# Fitting a nanobody to an ArsR family transcriptional regulator

How does a protein grip a surface where opposite charges lie side by side? This site on an ArsR family transcriptional regulator from Actinomycetes mixes acidic and basic side chains with small nonpolar patches. A binder must make up for the water it strips from these groups, and a charge that attracts one may repel its neighbor. All structures and effects described here are a model's predictions, and real binding may differ.

Target: MDVVVVAKALASPVRVAILEWLKDPECHFVSRRAGDLASAGVCASLIAEKAGIAAPTASRHLDVLRRAELIDTERITGWNYHRRNPDGLARARRLLEQV

Starting nanobody: EVQLVESGGGLVQPGGSLRLSCAASGFLFEDYDMYWVRQAPGKGLEWVATILAVRGRTYYVDSVKGRFTISRDNAKKSLYLQMNSLRAEDTAVYYCARNVFVLRDGGGQIVRIKYRGQGTLVTVSS

This is the structural model for those sequences.
Amino acid sequence: MDVVVVAKALASPVRVAILEWLKDPECHFVSRRAGDLASAGVCASLIAEKAGIAAPTASRHLDVLRRAELIDTERITGWNYHRRNPDGLARARRLLEQV
Amino acid sequence: EVQLVESGGGLVQPGGSLRLSCAASGFLFEDYDMYWVRQAPGKGLEWVATILAVRGRTYYVDSVKGRFTISRDNAKKSLYLQMNSLRAEDTAVYYCARNVFVLRDGGGQIVRIKYRGQGTLVTVSS
Repeated sequence: MDVVVVAKALASPVRVAILEWLKDPECHFVSRRAGDLASAGVCASLIAEKAGIAAPTASRHLDVLRRAELIDTERITGWNYHRRNPDGLARARRLLEQV
Repeated sequence: EVQLVESGGGLVQPGGSLRLSCAASGFLFEDYDMYWVRQAPGKGLEWVATILAVRGRTYYVDSVKGRFTISRDNAKKSLYLQMNSLRAEDTAVYYCARNVFVLRDGGGQIVRIKYRGQGTLVTVSS
């Protein structure tokens, strides 16, 4: 992972917003039961809806964040669930501090 | 290496209390959401409680809400579960866990755990 990949991933207001929402997704998205989003993560359709963008566009943003290791994605029953990656975020902080 | 070591289980009468502890090492504990998951004899895994890294918000399965309290001490890298008003159906091996996926659908749960400890047995019996 290099700092350019991280910097590019963060150079989008939508992607920064996604990372903020994923800190506490229960505060930002409607879930079926309290705790479900914290426990499973957030699918691309909820992110697209909140951001006001098309689903393929949201998936592209999520791919950029995943390739930068800022989020983790879990695939269950044909759906992708996205959550923060604390290890990747810590590495990203260290890389940016060196610039 | 991620290590999670649970303790504090034992035999208790219905209505009693226990406090479970979990010592974490090998990772930056304060950055991670943490979970308690349990497995009753002959049953699958059941999610019990979550505490978020960010702002420490907590979530509980309905059957333990009001009786169990999850908490954390980031300075000691420790996770806790205070269990009050224990019932026979609370009998299970309790796991401290990190990177837990829980999908609740209909009457069931899909629970996947990436990291957990060996577990600590809680038996609630007369």

Numbering runs sequentially along each chain, without an antibody scheme. Initially, the binder's CDR1 loop meets the target near P86 and D87, CDR2 lies by target K23 and D24, and CDR3 reaches from target R33 to the strands bearing E74 and Y81. Each mutant is built from the best design so far and compared with it.

## R55F

Binder R55, in CDR2, has no steady contact with the target. Does phenylalanine here make a weaker or stronger partner?

Far weaker, the prediction says, with no reliable placement on the target. The starting contacts do not explain the loss, though arginine may offer a longer-range attraction to target D24.

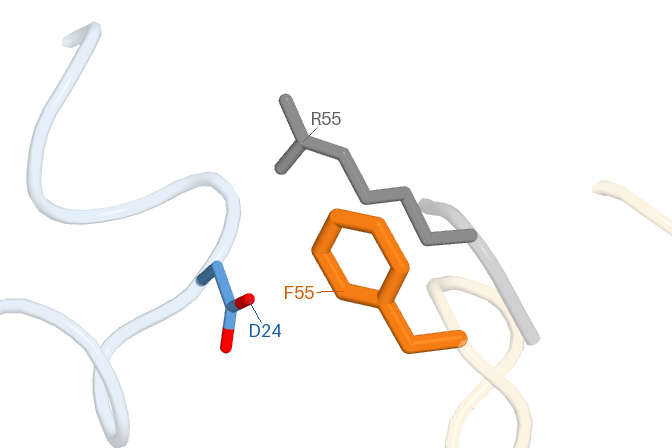
R55F near target D24, with the old side chain in gray, the new one in orange and the target in blue. Throughout, dashed lines are the polar contacts of just the one model drawn; some don't hold up in repeat predictions, and the text doesn't count them.

## Y35D+F101R+V111I

In the binder, CDR1's Y35 hydrogen-bonds to target R83, CDR3's F101 rests against target A40, E74, I76 and Y81, and CDR3's V111 has no lasting partner. Does this mutant retain, exceed or fall short of the starting design's binding?

It is predicted to exceed it, and all three substitutions carry forward. R101 forms salt bridges with target D72 and E74 and hydrogen-bonds to the target backbone at A40, D72 and Y81, plausibly outweighing its closeness to the target's positive R83. Binder V102 gains a backbone hydrogen bond to target S39, while binder D35 and I111 make no steady contact. This mutant alone cannot apportion the credit.

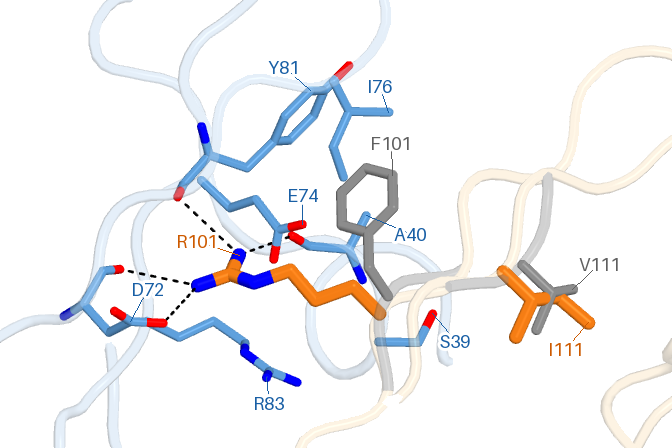
F101R and V111I, with target A40, D72, E74, Y81 and R83.

## R101S+V102F+G107S

Within CDR3, R101 holds that polar network, V102 pairs backbone to backbone with target S39, and G107 has no regular contact. Does the mutant at least match the best design so far?

No, its predicted binding falls far short, and no convincing complex emerges. Serine probably cannot reach the target's acids, and phenylalanine may crowd target S39, but these effects are not separable.

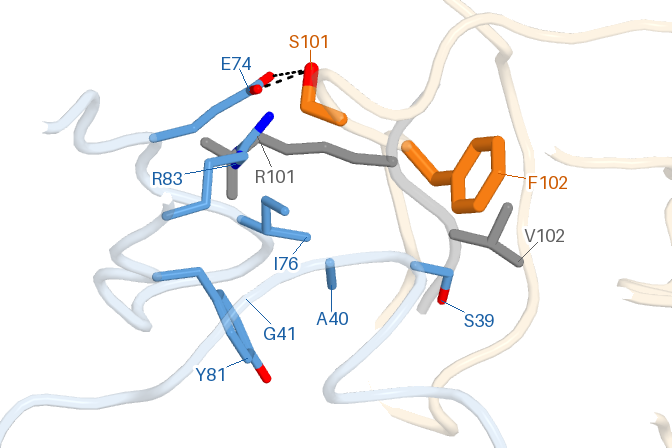
R101S and V102F, with target S39, A40, E74 and Y81.

## R57M+R101M+D105E

CDR2's R57 forms a salt bridge with target D24, binder R101 pairs with target D72 and E74, and CDR3's D105 grazes target R33. Before we order this mutant, should we expect it to hurt binding?

Yes, modelled binding suffers badly, leaving no dependable pose. Methionine is long and flexible but uncharged, so the lost salt bridges are reasonable suspects.

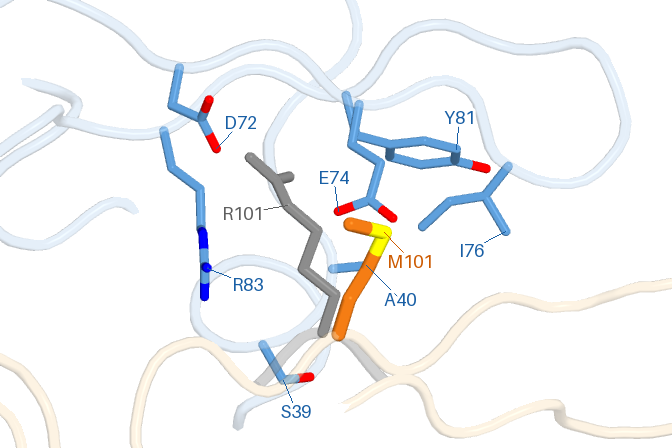
R101M laid onto the earlier design's pose, with target D72, E74, Y81 and R83.

## R55F

Binder R55 still lacks a steady partner in the design carrying Y35D+F101R+V111I. Would phenylalanine compromise the hold in this setting?

Yes, severely, according to the model, which again cannot place the binder with confidence. The contacts give no reason, though a need for positive charge here would fit both results.

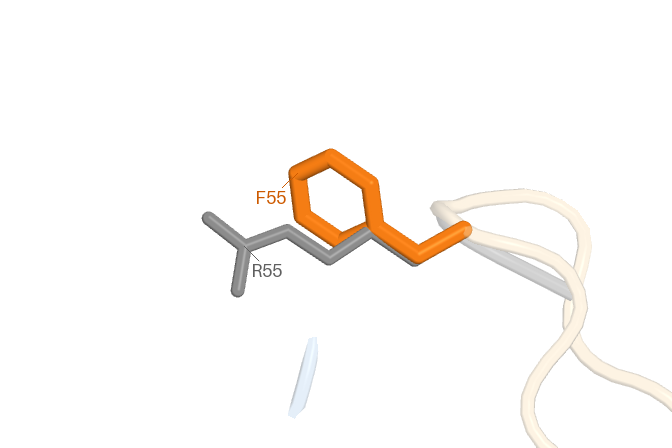
R55F laid onto the earlier design's pose, with no target residue close enough to draw.

## R101S+V102Y+R104Y

Binder R101 engages the target's strands, and V102 its S39. Farther along CDR3, R104 forms a salt bridge with target D36, hydrogen-bonds to the backbone of target A34 and lies against target R33. Is this mutant a weaker or stronger partner?

Much weaker, it appears from the prediction, with no settled arrangement. Serine and tyrosine can donate hydrogen bonds, but their hydroxyls probably cannot replace the charges facing the target's acids.

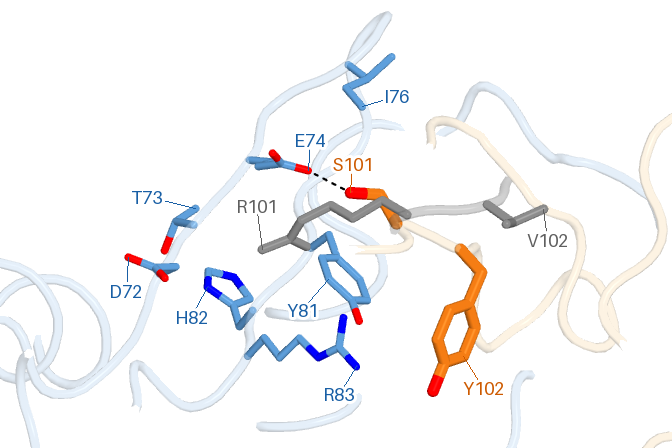
R101S and V102Y, with target D72, E74, I76, Y81 and R83.

## V102Q

Binder V102 nestles against target S39, their backbones hydrogen-bonded. Does glutamine retain, exceed or fall short of valine's binding?

It falls short in the model. Q102 still touches and hydrogen-bonds to target S39, but the backbone-to-backbone pairing disappears. Binder L103 loses its packing against target Y81, and binder R104 against target R33, although binder I111 picks up target I76. The longer, unbranched side chain may shift how the loop sits.

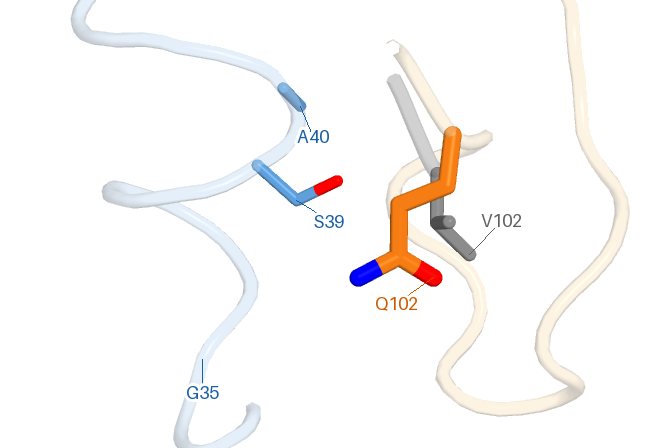
V102Q, with target G35, S39 and A40.

## R101F

Binder R101 bonds to target D72, E74 and nearby backbone. If we restore the original phenylalanine, is the binder still at least as good?

No, predicted binding is weaker. F101 again leans on target A40, E74, I76 and Y81, without the salt bridges or hydrogen bonds. Because binder D35 and I111 remain, this isolates a benefit from arginine, probably through those polar contacts.

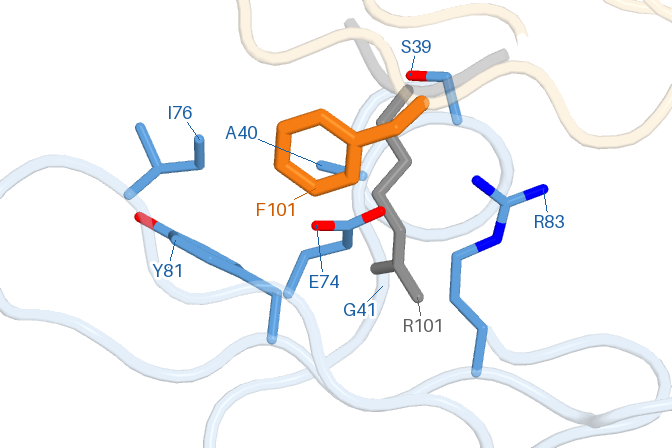
R101F, with target A40, E74, I76 and Y81.

## Y32R+R57L+V100D

CDR1's Y32 lies against target P86 and hydrogen-bonds to target D87. Binder R57 pairs with target D24, and the backbone of CDR3's V100 bonds to target R83. Does replacing all three hurt binding?

Yes, greatly, in a prediction that yields no trustworthy pose. Aspartate might seem to suit target R83, but losing the aromatic ring and the salt bridge could outweigh that, or the added acid could itself be harmful.

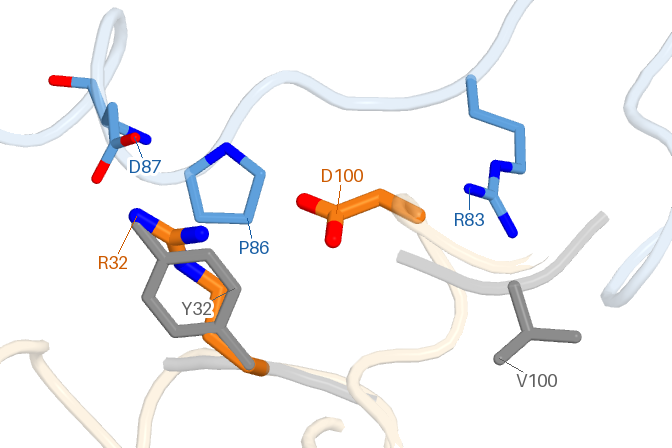
V100D and Y32R laid onto the earlier design's pose, with target R83, P86 and D87.

## R104Q

Binder R104 bonds to target D36 and A34 while sitting beside the like charge of target R33. Would neutral glutamine compromise the hold?

Yes, the computed hold is far weaker, and the binder's position becomes uncertain. This single substitution suggests that arginine's reach and salt bridge are worth more than any relief from repulsion.

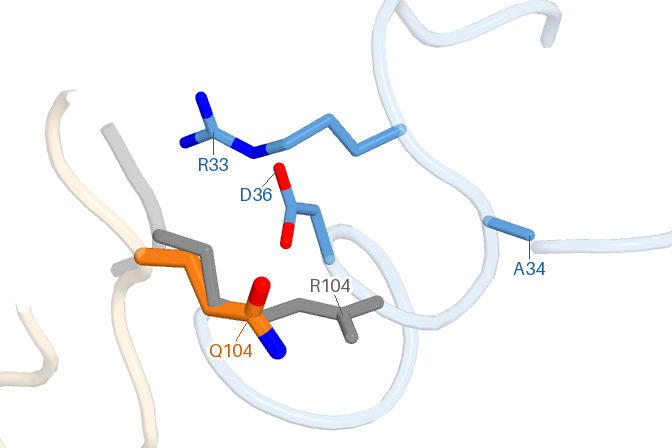
R104Q, with target R33, A34 and D36.

## R101K+V102T+R104G

Binder R101 meets target D72 and E74, V102 meets target S39, and R104 meets target D36. With two conservative substitutions and a glycine, is the mutant a weaker or stronger partner?

Far weaker, by prediction, without a well-defined complex. Given R104Q, removing that arginine may be enough, so we learn little about lysine or threonine.

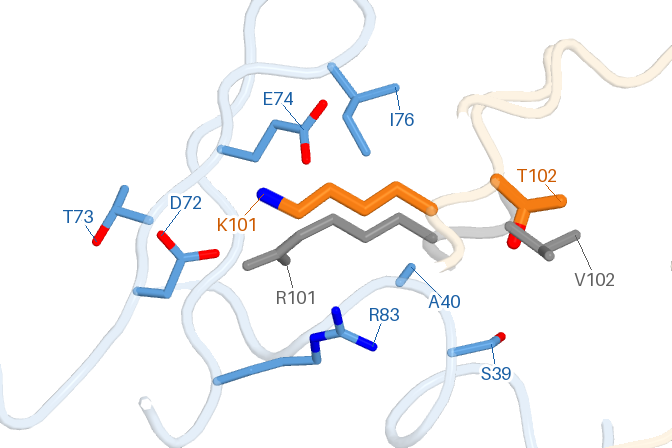
R101K and V102T laid onto the earlier design's pose, with target S39, D72, E74 and R83.

## V54M+R104Q+G106R

CDR2's V54 touches target K23, binder R104 pairs with target D36, and CDR3's G106 brushes target R33. With an arginine now two positions along, is binding retained, exceeded or diminished?

It is predicted to diminish sharply, and no clear pose remains. Net charge is unchanged, so the placement of the charge probably matters, though V54M may contribute.

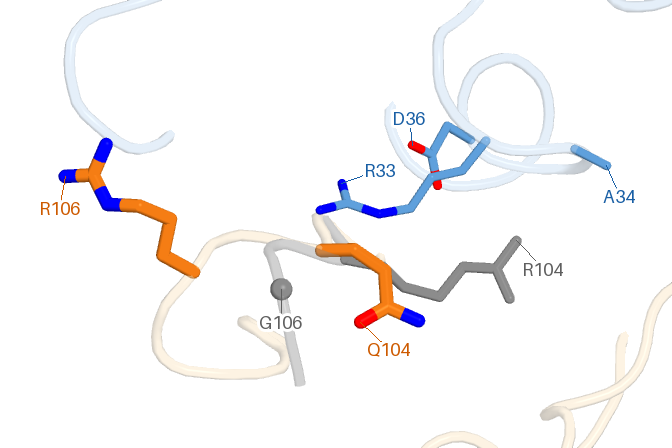
R104Q and G106R, with target R33, A34 and D36.

## L52I

In CDR2, L52 only skims target D24 and A38. Does isoleucine meet the bar set by the best design so far?

Yes, it roughly matches it in the model, but with no clear gain, leucine stays. I52 lightly touches the same residues and target K23. Such loose contact probably discriminates little between similar nonpolar shapes.

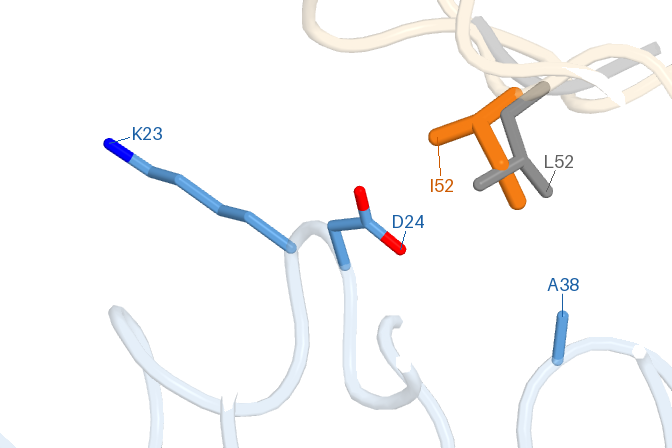
L52I, with target K23, D24 and A38.

## R57N+R101F+R104W

These binder arginines all form salt bridges: R57 with target D24, R101 with target D72 and E74, and R104 with target D36. Before this mutant goes on an order sheet, does it look harmful to binding?

Yes, expected binding drops steeply, with no credible placement. Substitutions at binder positions 101 and 104 are each costly alone, and large rings apparently cannot stand in for charge pairing.

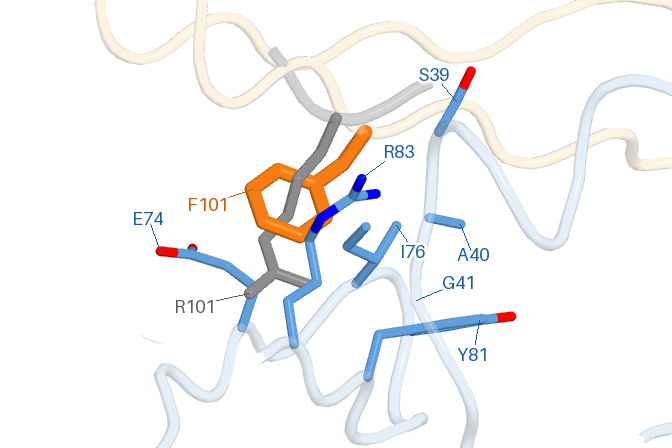
R101F, with target A40, E74, I76, Y81 and R83.

## D33N

Binder D33, in CDR1, makes no persistent contact with the target. Would its neutral counterpart, asparagine, compromise the hold?

Unlikely; the predicted hold tightens greatly, and D33N carries forward. N33 itself only grazes target A38, but contacts shift elsewhere. Binder R55 gains a salt bridge with target D24, binder V54 moves from target K23 to D24, and binder N99 gains a backbone hydrogen bond to target R83. Binder D31 loses target R93, and binder Y59 loses target E26. Removing a negative charge may let the loops settle better against this acid-rich surface.

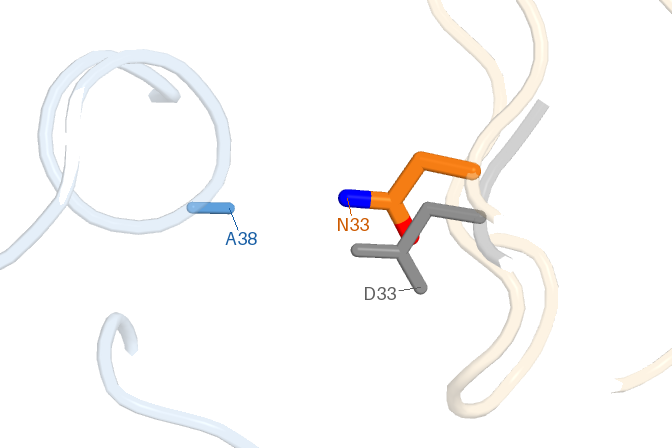
D33N, with target A38.

## V54S+R101F+L103I

Binder V54 now rests on target D24, and CDR3's L103 covers target A40, I76 and Y81. Binder R101 keeps its hydrogen bonds to the target backbone and its salt bridge with target D72. Is this mutant a weaker or stronger partner?

Much weaker, the model suggests, finding no secure pose. Losing arginine is a likely cause, and altered packing at the other positions may add to it.

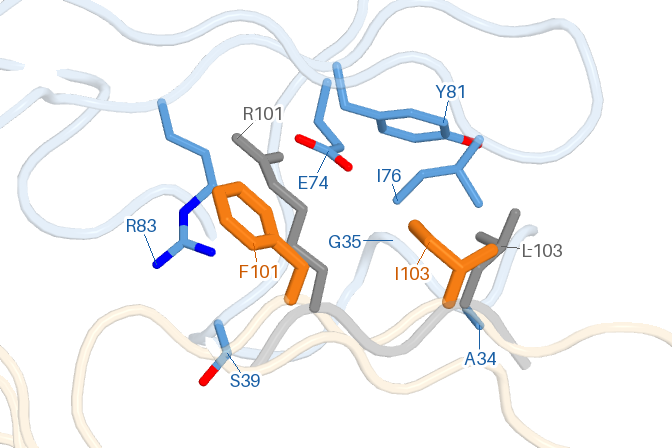
R101F and L103I, with target S39, E74, I76 and Y81.

## R101K

Binder R101 pairs with target D72 and bonds to the target backbone at A40, D72 and Y81. Does lysine, with the same charge, retain, exceed or fall short of that binding?

It falls far short in the prediction, leaving the complex unresolved. Charge alone seems insufficient: arginine's flat guanidinium group can spread hydrogen bonds across a span that lysine's amine cannot.

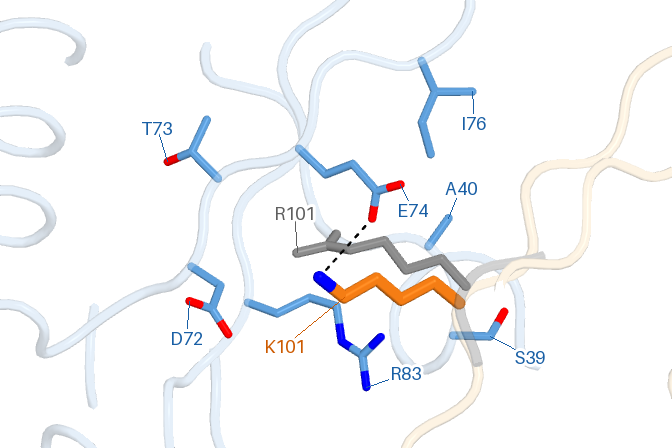
R101K, with target A40, D72, E74 and R83.

## R101F

Besides its polar bonds, binder R101 presses against target A40, E74, I76 and R83. With D33N present, does phenylalanine at least equal it?

No, computed binding is far weaker, with no reliable pose. The missing polar network probably matters again, though the contacts do not explain why the loss is larger here.

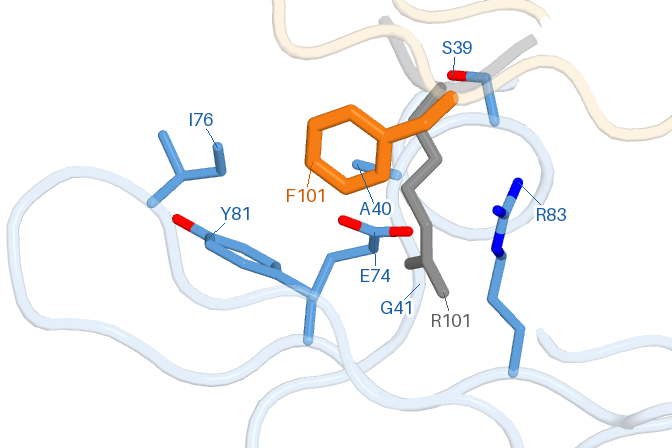
R101F, with target S39, A40, E74, I76, Y81 and R83.

## What this target asks of a binder

The best design overall is Y35D+F101R+V111I with D33N added. It is predicted to bind far better than the start, with moderate confidence in its interface.

Final nanobody: EVQLVESGGGLVQPGGSLRLSCAASGFLFEDYNMDWVRQAPGKGLEWVATILAVRGRTYYVDSVKGRFTISRDNAKKSLYLQMNSLRAEDTAVYYCARNVRVLRDGGGQIIRIKYRGQGTLVTVSS

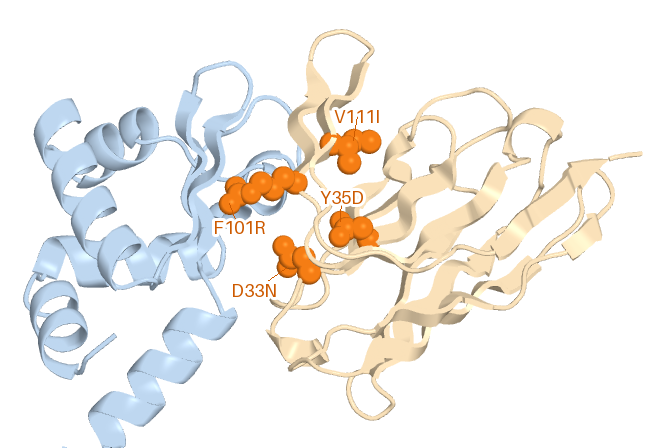
The final complex, with the target in pale blue, the binder in pale orange and side chains that differ from the start as orange spheres.

The predictions favor a CDR3 with arginine at 101, facing target D72 and nearby backbone, and arginine at 104, facing target D36. Between them, valine is preferred to glutamine at 102, beside target S39, and L103 covers the target's I76 and Y81 patch.

Elsewhere on the binder, they favor asparagine over aspartate at 33 and arginine at 55, which joins R57 at target D24. Binder Y32 meets target P86 and D87, and binder R112 pairs with target E74, though Y32, R57, L103 and R112 are never changed alone. Binder position 52 accepts leucine or isoleucine.

The predictions argue against neutralizing the arginines that face the target's acids, treating lysine as equivalent to arginine at 101, or assuming that a residue without steady contacts is free to change.